Interviewer: The target is a flavodoxin-like domain-containing protein: MADITLISGSTLGSAEYVAEHLAEKLEEQGYSTETLHGPELDEVPLQGIWLVVTSTHGAGELPDNLQPLFEQIETQQPDLTRVRFGAVGIGSSEYDTFCGGIKIVDRVLIASGAQRIGEVLEIDVTKHEIPEDPAEIWLTNWVKVIN

The starting binder is a nanobody, numbered sequentially along its chain: QVQLVESGGGLVQPGGSLRLSCVASGFTLTDSSIRAVGWFRQAPGKEREGLSRIFRRSSGSTSYSDSVKGRFTISRDNAKNTVYLQMNSLKPEDTAVYYCARPGRRSSSGEDWDYWGQGTQVTVSS

This is the structural model for those sequences.
């Protein structure tokens, strides 16, 4: 079992790139990682550390490839009390629903018993051409909190 | 100069298999500036469709669209600087020109693919 499971939401988009970049940085620091792009509930571990990276779709919703996981969590109500998680959102401040996707993730995971580690990162694409850069900076502090 | 060259297309019967190759030159597949290499296709009269990506990270992460997940496998050989698409259980709707591409690092959306190959035709016909 990996030390950290990264879960991304977007199809062929920036959240997948950010997740891959963060996985690389965690591995450079000696953590083992597993990266899952758009997984379903039976593909994710129900314990350990998750790092969720998602964009926002539509009117503040999860991307199509991540929405099934969170619908399954809400309907099947798995016990996530052994899960600790970090949250990274990617969105645009031009919309009223800025980073709505990661806010759904945070709410649903906490409601299922998971514990958020550190602060939620909200990356504004109007301010960051390369979202991996602010994500990497955030990660350097986040790893200090997971120990 | 950056180039991507596809090969391996052809005519195949439904249920058959093909293996496409994408040879990269002007950059290496493990270069830190590369996010991924992806496969796309475009059928006549349709929009170009993203199929699969293989990410730069050495762990070999991959992703697939729902239309090909379970049937197609992306892989790479770093020594040959080549990305492959193994296509199994082919159907007539898989008929298209297949392209490999490389995204730019500068786009926050990840949808800006800066470099494209010229494509290779795949035809699935009974």

Designer: Every structure and effect here comes from computational prediction, not measurement.

Interviewer: Do Arg53Val and Phe55Lys, in the binder's CDR2 loop, improve binding?

Designer: No, predicted binding falls sharply. Arg53 forms a salt bridge with target Glu16 and a hydrogen bond with Tyr17, while Phe55 rests against target Glu16, Tyr17, Glu20 and His37. Valine cannot make those polar bonds and lysine lacks a flat ring, but the variant has no reliable pose, and either could be responsible.

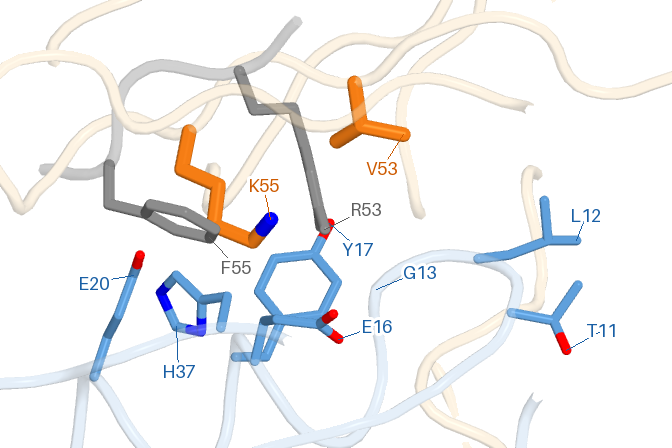
Binder Arg53Val and Phe55Lys near target Glu16, Tyr17 and Glu20, with old side chains gray, new ones orange and target residues blue. Dashes in these pictures mark polar contacts in a single prediction; the description keeps to bonds found in a majority of the models.

Interviewer: Imagine the starting design with only Arg53Tyr and, in CDR3, Glu111Leu. How does affinity compare?

Designer: It is predicted to be lower. Tyrosine replaces Arg53's flexible, charged chain with a bulky ring, while Glu111 only grazes target Leu12 and Gly13 to begin with. The new complex is too uncertain to interpret.

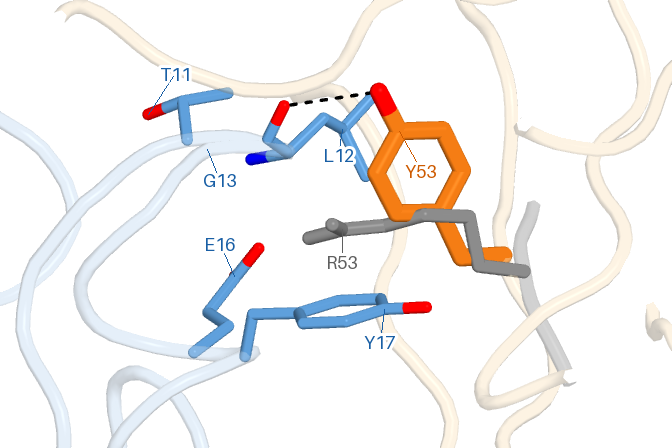
Binder Arg53Tyr beside target Leu12, Glu16 and Tyr17.

Interviewer: What is expected from Glu111Leu alone?

Designer: Probably unchanged binding, so it is not kept. Leucine settles against target Ser14 and Tyr17, but other contacts go, including binder Ser108's backbone hydrogen bond to Ser14. This points to Arg53Tyr as the previous variant's problem.

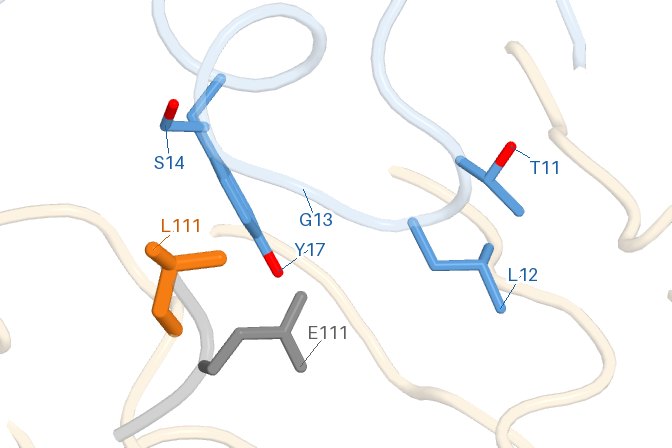
Binder Glu111Leu near target Leu12, Ser14 and Tyr17.

Interviewer: How would Arg53Ile with Ser108Met, in CDR3, affect complex formation?

Designer: It is predicted to be about the same, and neither is retained. Isoleucine gives up the bonds to target Glu16 and Tyr17, barely reaching Leu12. Methionine only brushes target Val125 and Glu129, where serine sits snugly. New contacts, from binder Arg57 to target Glu20's backbone and binder Glu111 to target Leu12, may compensate. Arg53 therefore seems replaceable, and tyrosine's difficulty may be its shape.

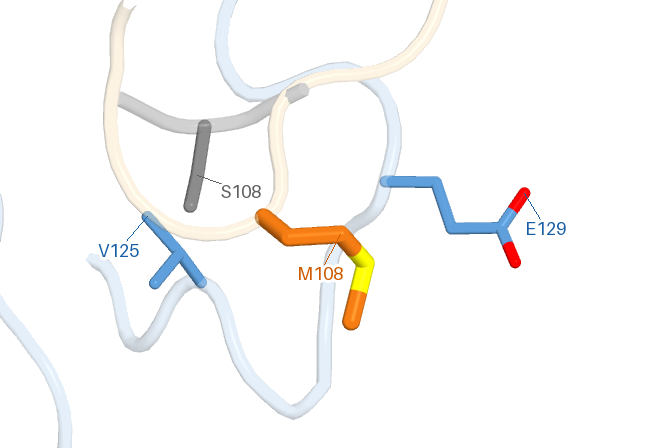
Binder Ser108Met near target Val125 and Glu129, with the old binder overlaid on the new pose.

Interviewer: With Arg35Tyr in CDR1, plus Ser107Tyr and Asp112Asn in CDR3, would binding stay the same?

Designer: No, it is predicted to drop greatly, leaving no dependable pose. Arg35 lies against target Tyr17 and forms a salt bridge with Glu132. Ser107 hardly reaches target Glu129 and Asp112 has no stable target partner, so losing arginine is the likeliest cause, though not an isolated one.

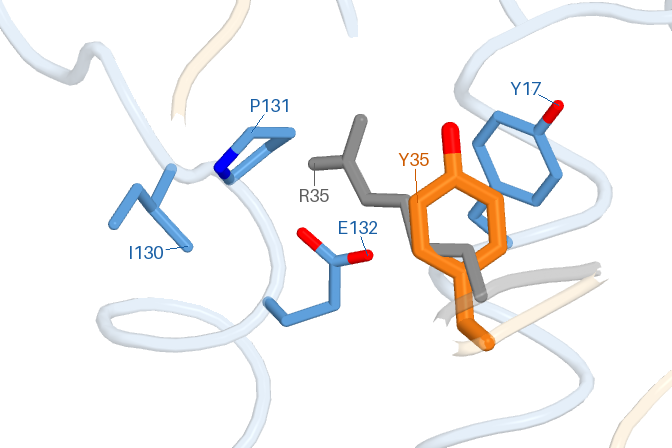
Binder Arg35Tyr, overlaid on the earlier pose, near target Tyr17 and Glu132.

Interviewer: Is Pro103Ala, in CDR3, likely to harm binding?

Designer: No, it is predicted to help, and this becomes the working design. Proline presses against target Tyr17, whereas alanine scarcely meets it, and binder Ser108 loses its hydrogen bond to target Ser14. The contacts don't explain the gain; perhaps removing proline's backbone constraint lets the loop settle.

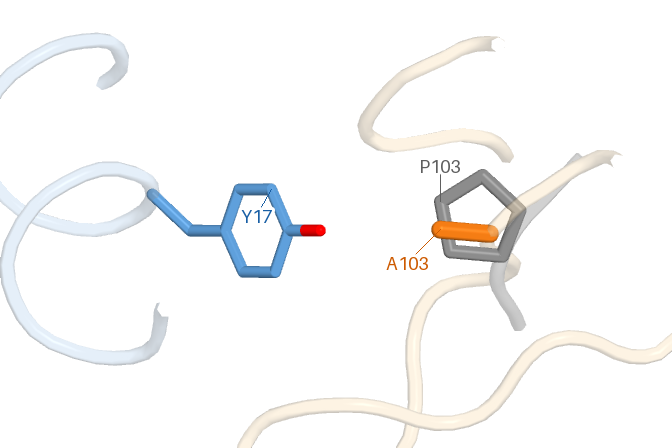
Binder Pro103Ala beside target Tyr17.

Interviewer: Does adding Val37Tyr in CDR1 and Arg105Lys in CDR3 strengthen binding?

Designer: Yes, predicted binding goes up, and both join the working design. Position 37 has no lasting target contact either way. Position 105 trades a salt bridge with target Asp133 for packing against Ile130, and binder Ala36 now meets target Tyr17. The loops may fit better, but neither substitution can take the credit alone.

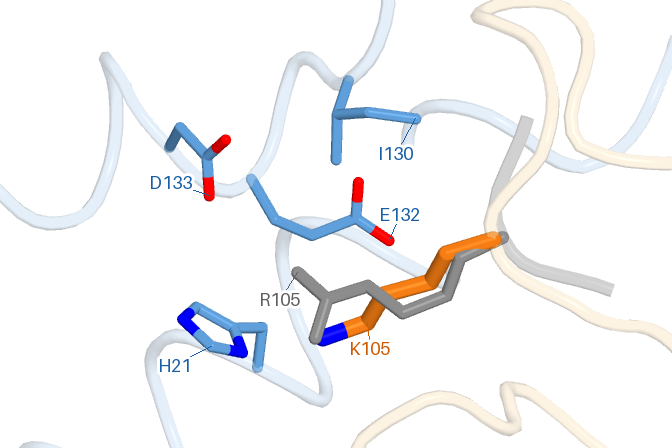
Binder Arg105Lys near target Ile130, Glu132 and Asp133.

Interviewer: Suppose only Arg106Met, in CDR3, is added. How does affinity compare?

Designer: Predicted affinity is comparable, so Arg106 stays. Arginine skims target Glu129 and Ile130, while the nonpolar methionine lies along Leu12, Gly13, Ser14 and Tyr17. Losses elsewhere, including binder Phe55's contact with target His37, may offset that packing.

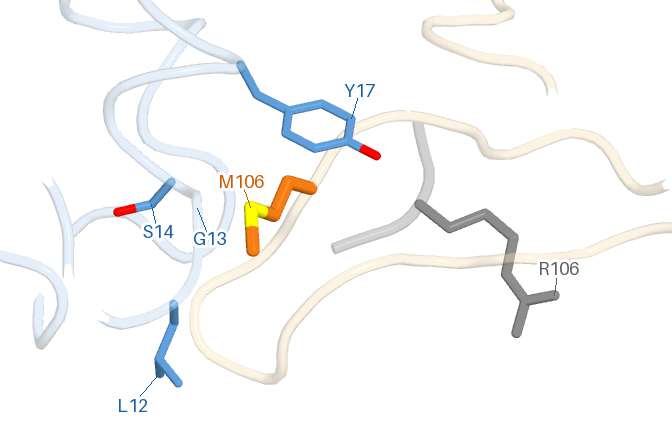
Binder Arg106Met near target Ser14 and Tyr17, with the old binder overlaid on the new pose.

Interviewer: What should we expect from Phe55Arg with Lys105Leu?

Designer: Much weaker predicted binding, with no trustworthy pose. The substitutions remove the ring lying against target Glu16, Tyr17 and Glu20, and the lysine touching target Ile130. Their effects cannot be separated, but both variants with a positive charge at 55 fare badly, suggesting that ring packing matters there despite the nearby acids.

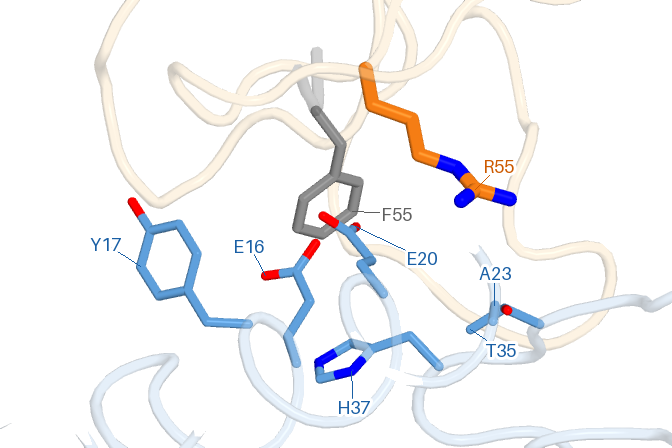
Binder Phe55Arg near target Glu16, Tyr17, Glu20 and His37.

Interviewer: What do Arg57Leu, in CDR2, and Arg106Tyr do to complex formation?

Designer: It is predicted to be strongly disfavored, and no clear pose emerges. Arg57 forms salt bridges with target Glu20 and Glu27 and a hydrogen bond with Thr35. Leucine's side chain can do none of this. Since Arg106 makes little contact, position 57 is the stronger suspect.

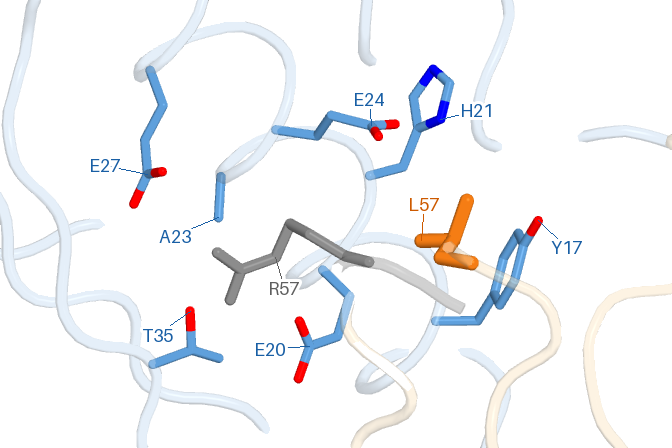
Binder Arg57Leu near target Glu20, Glu27 and Thr35.

Interviewer: If Arg35His and Ala103Trp were the only differences, would binding hold steady?

Designer: No, computed binding decreases steeply. Histidine is shorter than arginine and mostly neutral, so it probably cannot preserve the salt bridge to target Glu132. Tryptophan might also crowd target Tyr17, which alanine just grazes. Without a reliable pose, both explanations remain open.

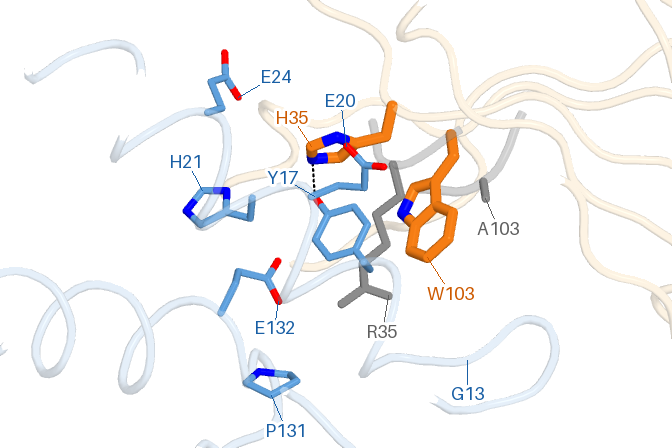
Binder Arg35His and Ala103Trp around target Tyr17 and Glu132.

Interviewer: Are Arg106Leu, Ser107Tyr and Asp112Asn together likely to be harmful?

Designer: No, they are predicted to be beneficial, and all enter the working design. Positions with little or no contact now engage: Leu106 rests against target Ser14 and Tyr17, Tyr107 covers target Glu129 and Ile130, and Asn112's amide can supply its new hydrogen bond to target Tyr17. The gain belongs to the set. The last two also accompany Arg35Tyr in an earlier variant, which adds to the suspicion on that substitution.

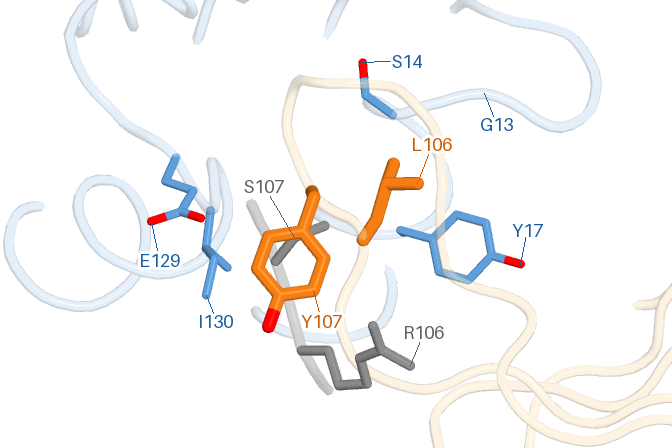
Binder Arg106Leu and Ser107Tyr near target Ser14, Tyr17, Glu129 and Ile130, with the old binder overlaid on the new pose.

Interviewer: Do Phe55Tyr and Leu106Ile make it bind better?

Designer: No, it is predicted to bind worse. Tyr55 keeps target Tyr17 and Glu20 but loses Glu16, and Ile106 keeps target Tyr17 but loses Ser14. Binder Glu111 also replaces Asn112 in hydrogen bonding to Tyr17. The extra hydroxyl, the shifted branch or both may disturb a close fit.

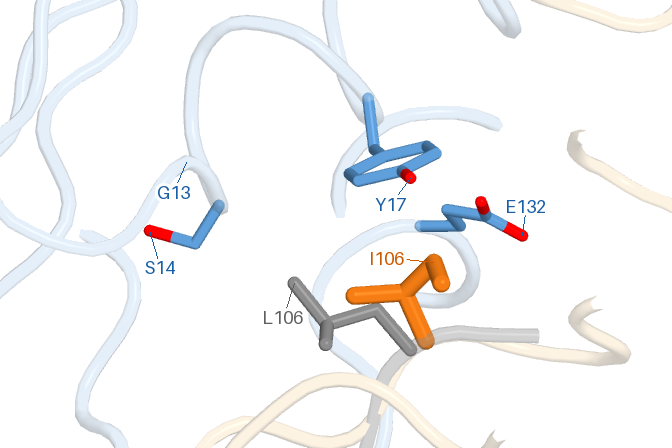
Binder Leu106Ile beside target Ser14 and Tyr17.

Interviewer: Picture the working design with just Arg35Trp. What happens to affinity?

Designer: Modelled affinity is far lower, with no convincing pose. Tryptophan could in principle pack against target Tyr17, but cannot replace the charge pairing with Glu132. This single substitution shows that position 35 matters, consistent with the tyrosine and histidine variants.

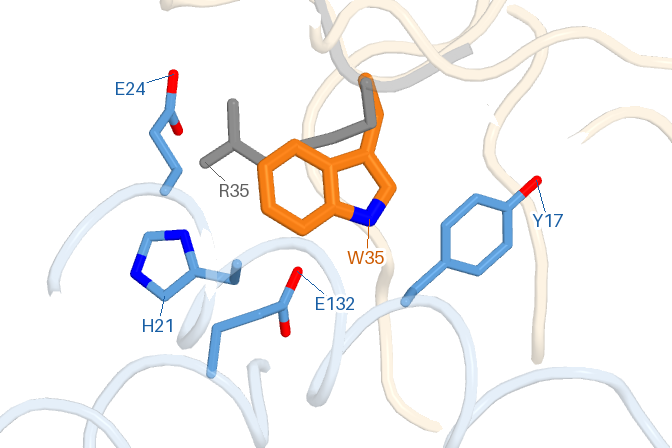
Binder Arg35Trp near target Tyr17, His21 and Glu132.

Interviewer: What is the expected outcome of Arg57Met?

Designer: Greatly diminished binding is expected, and the pose is again uncertain. Methionine is long and flexible but uncharged, so the likely cost is losing the salt bridges to target Glu20 and Glu27 and the hydrogen bond to Thr35. That also fits the leucine variant.

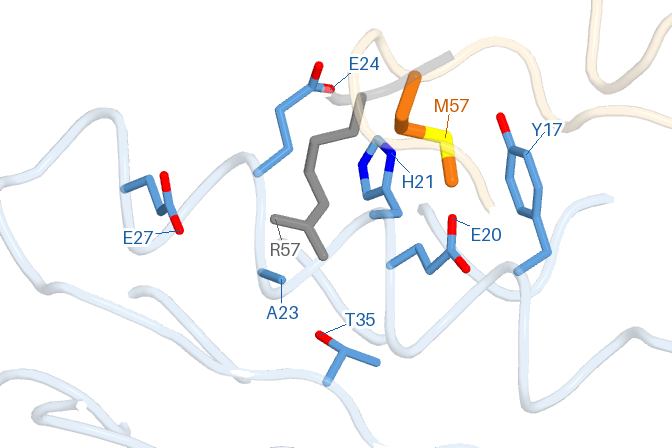
Binder Arg57Met near target Glu20, Glu24, Glu27 and Thr35.

Interviewer: Which design is best overall?

Designer: The one carrying Val37Tyr, Pro103Ala, Arg105Lys, Arg106Leu, Ser107Tyr and Asp112Asn, predicted to bind far better than the start: QVQLVESGGGLVQPGGSLRLSCVASGFTLTDSSIRAYGWFRQAPGKEREGLSRIFRRSSGSTSYSDSVKGRFTISRDNAKNTVYLQMNSLKPEDTAVYYCARAGKLYSSGENWDYWGQGTQVTVSS

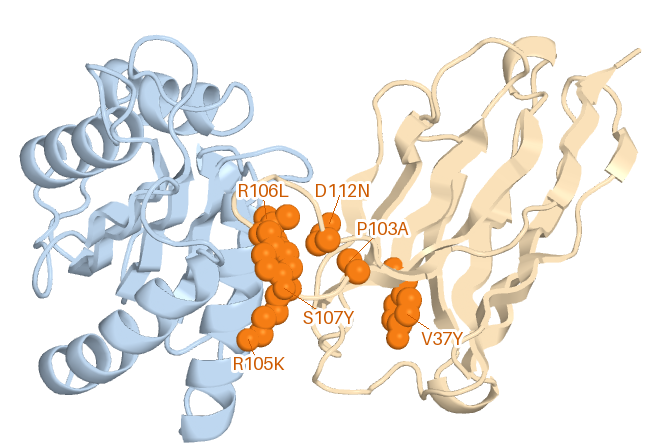
The final complex, with the target pale blue, the binder pale orange and side chains that differ from the start as orange spheres.

Interviewer: What does this target want from a binder?

Designer: The predictions favor long, positive side chains facing its acidic helices. Binder Arg35 pairs with target Glu132, and binder Arg57 with target Glu20 and Glu27; these have the clearest support. In the final model, binder Arg53, Arg56 and Lys105 also pair with target Glu16, Glu24 and Asp133 respectively, although isoleucine at 53 is tolerated in one combination.

They also favor close packing around target Tyr17, with phenylalanine at binder position 55, leucine at 106 and a hydrogen-bonding asparagine at 112. Alanine is preferred to proline at 103, while binder Tyr107 and Ser108 hold the target loop around Glu129. Support for Leu106, Tyr107 and Asn112 is collective.

The predictions argue against replacing Arg35 or Arg57 with neutral side chains. Less certainly, because the evidence comes from combined substitutions, they discourage tyrosine at 53, a positive charge or hydroxyl at 55, tryptophan at 103 and isoleucine at 106.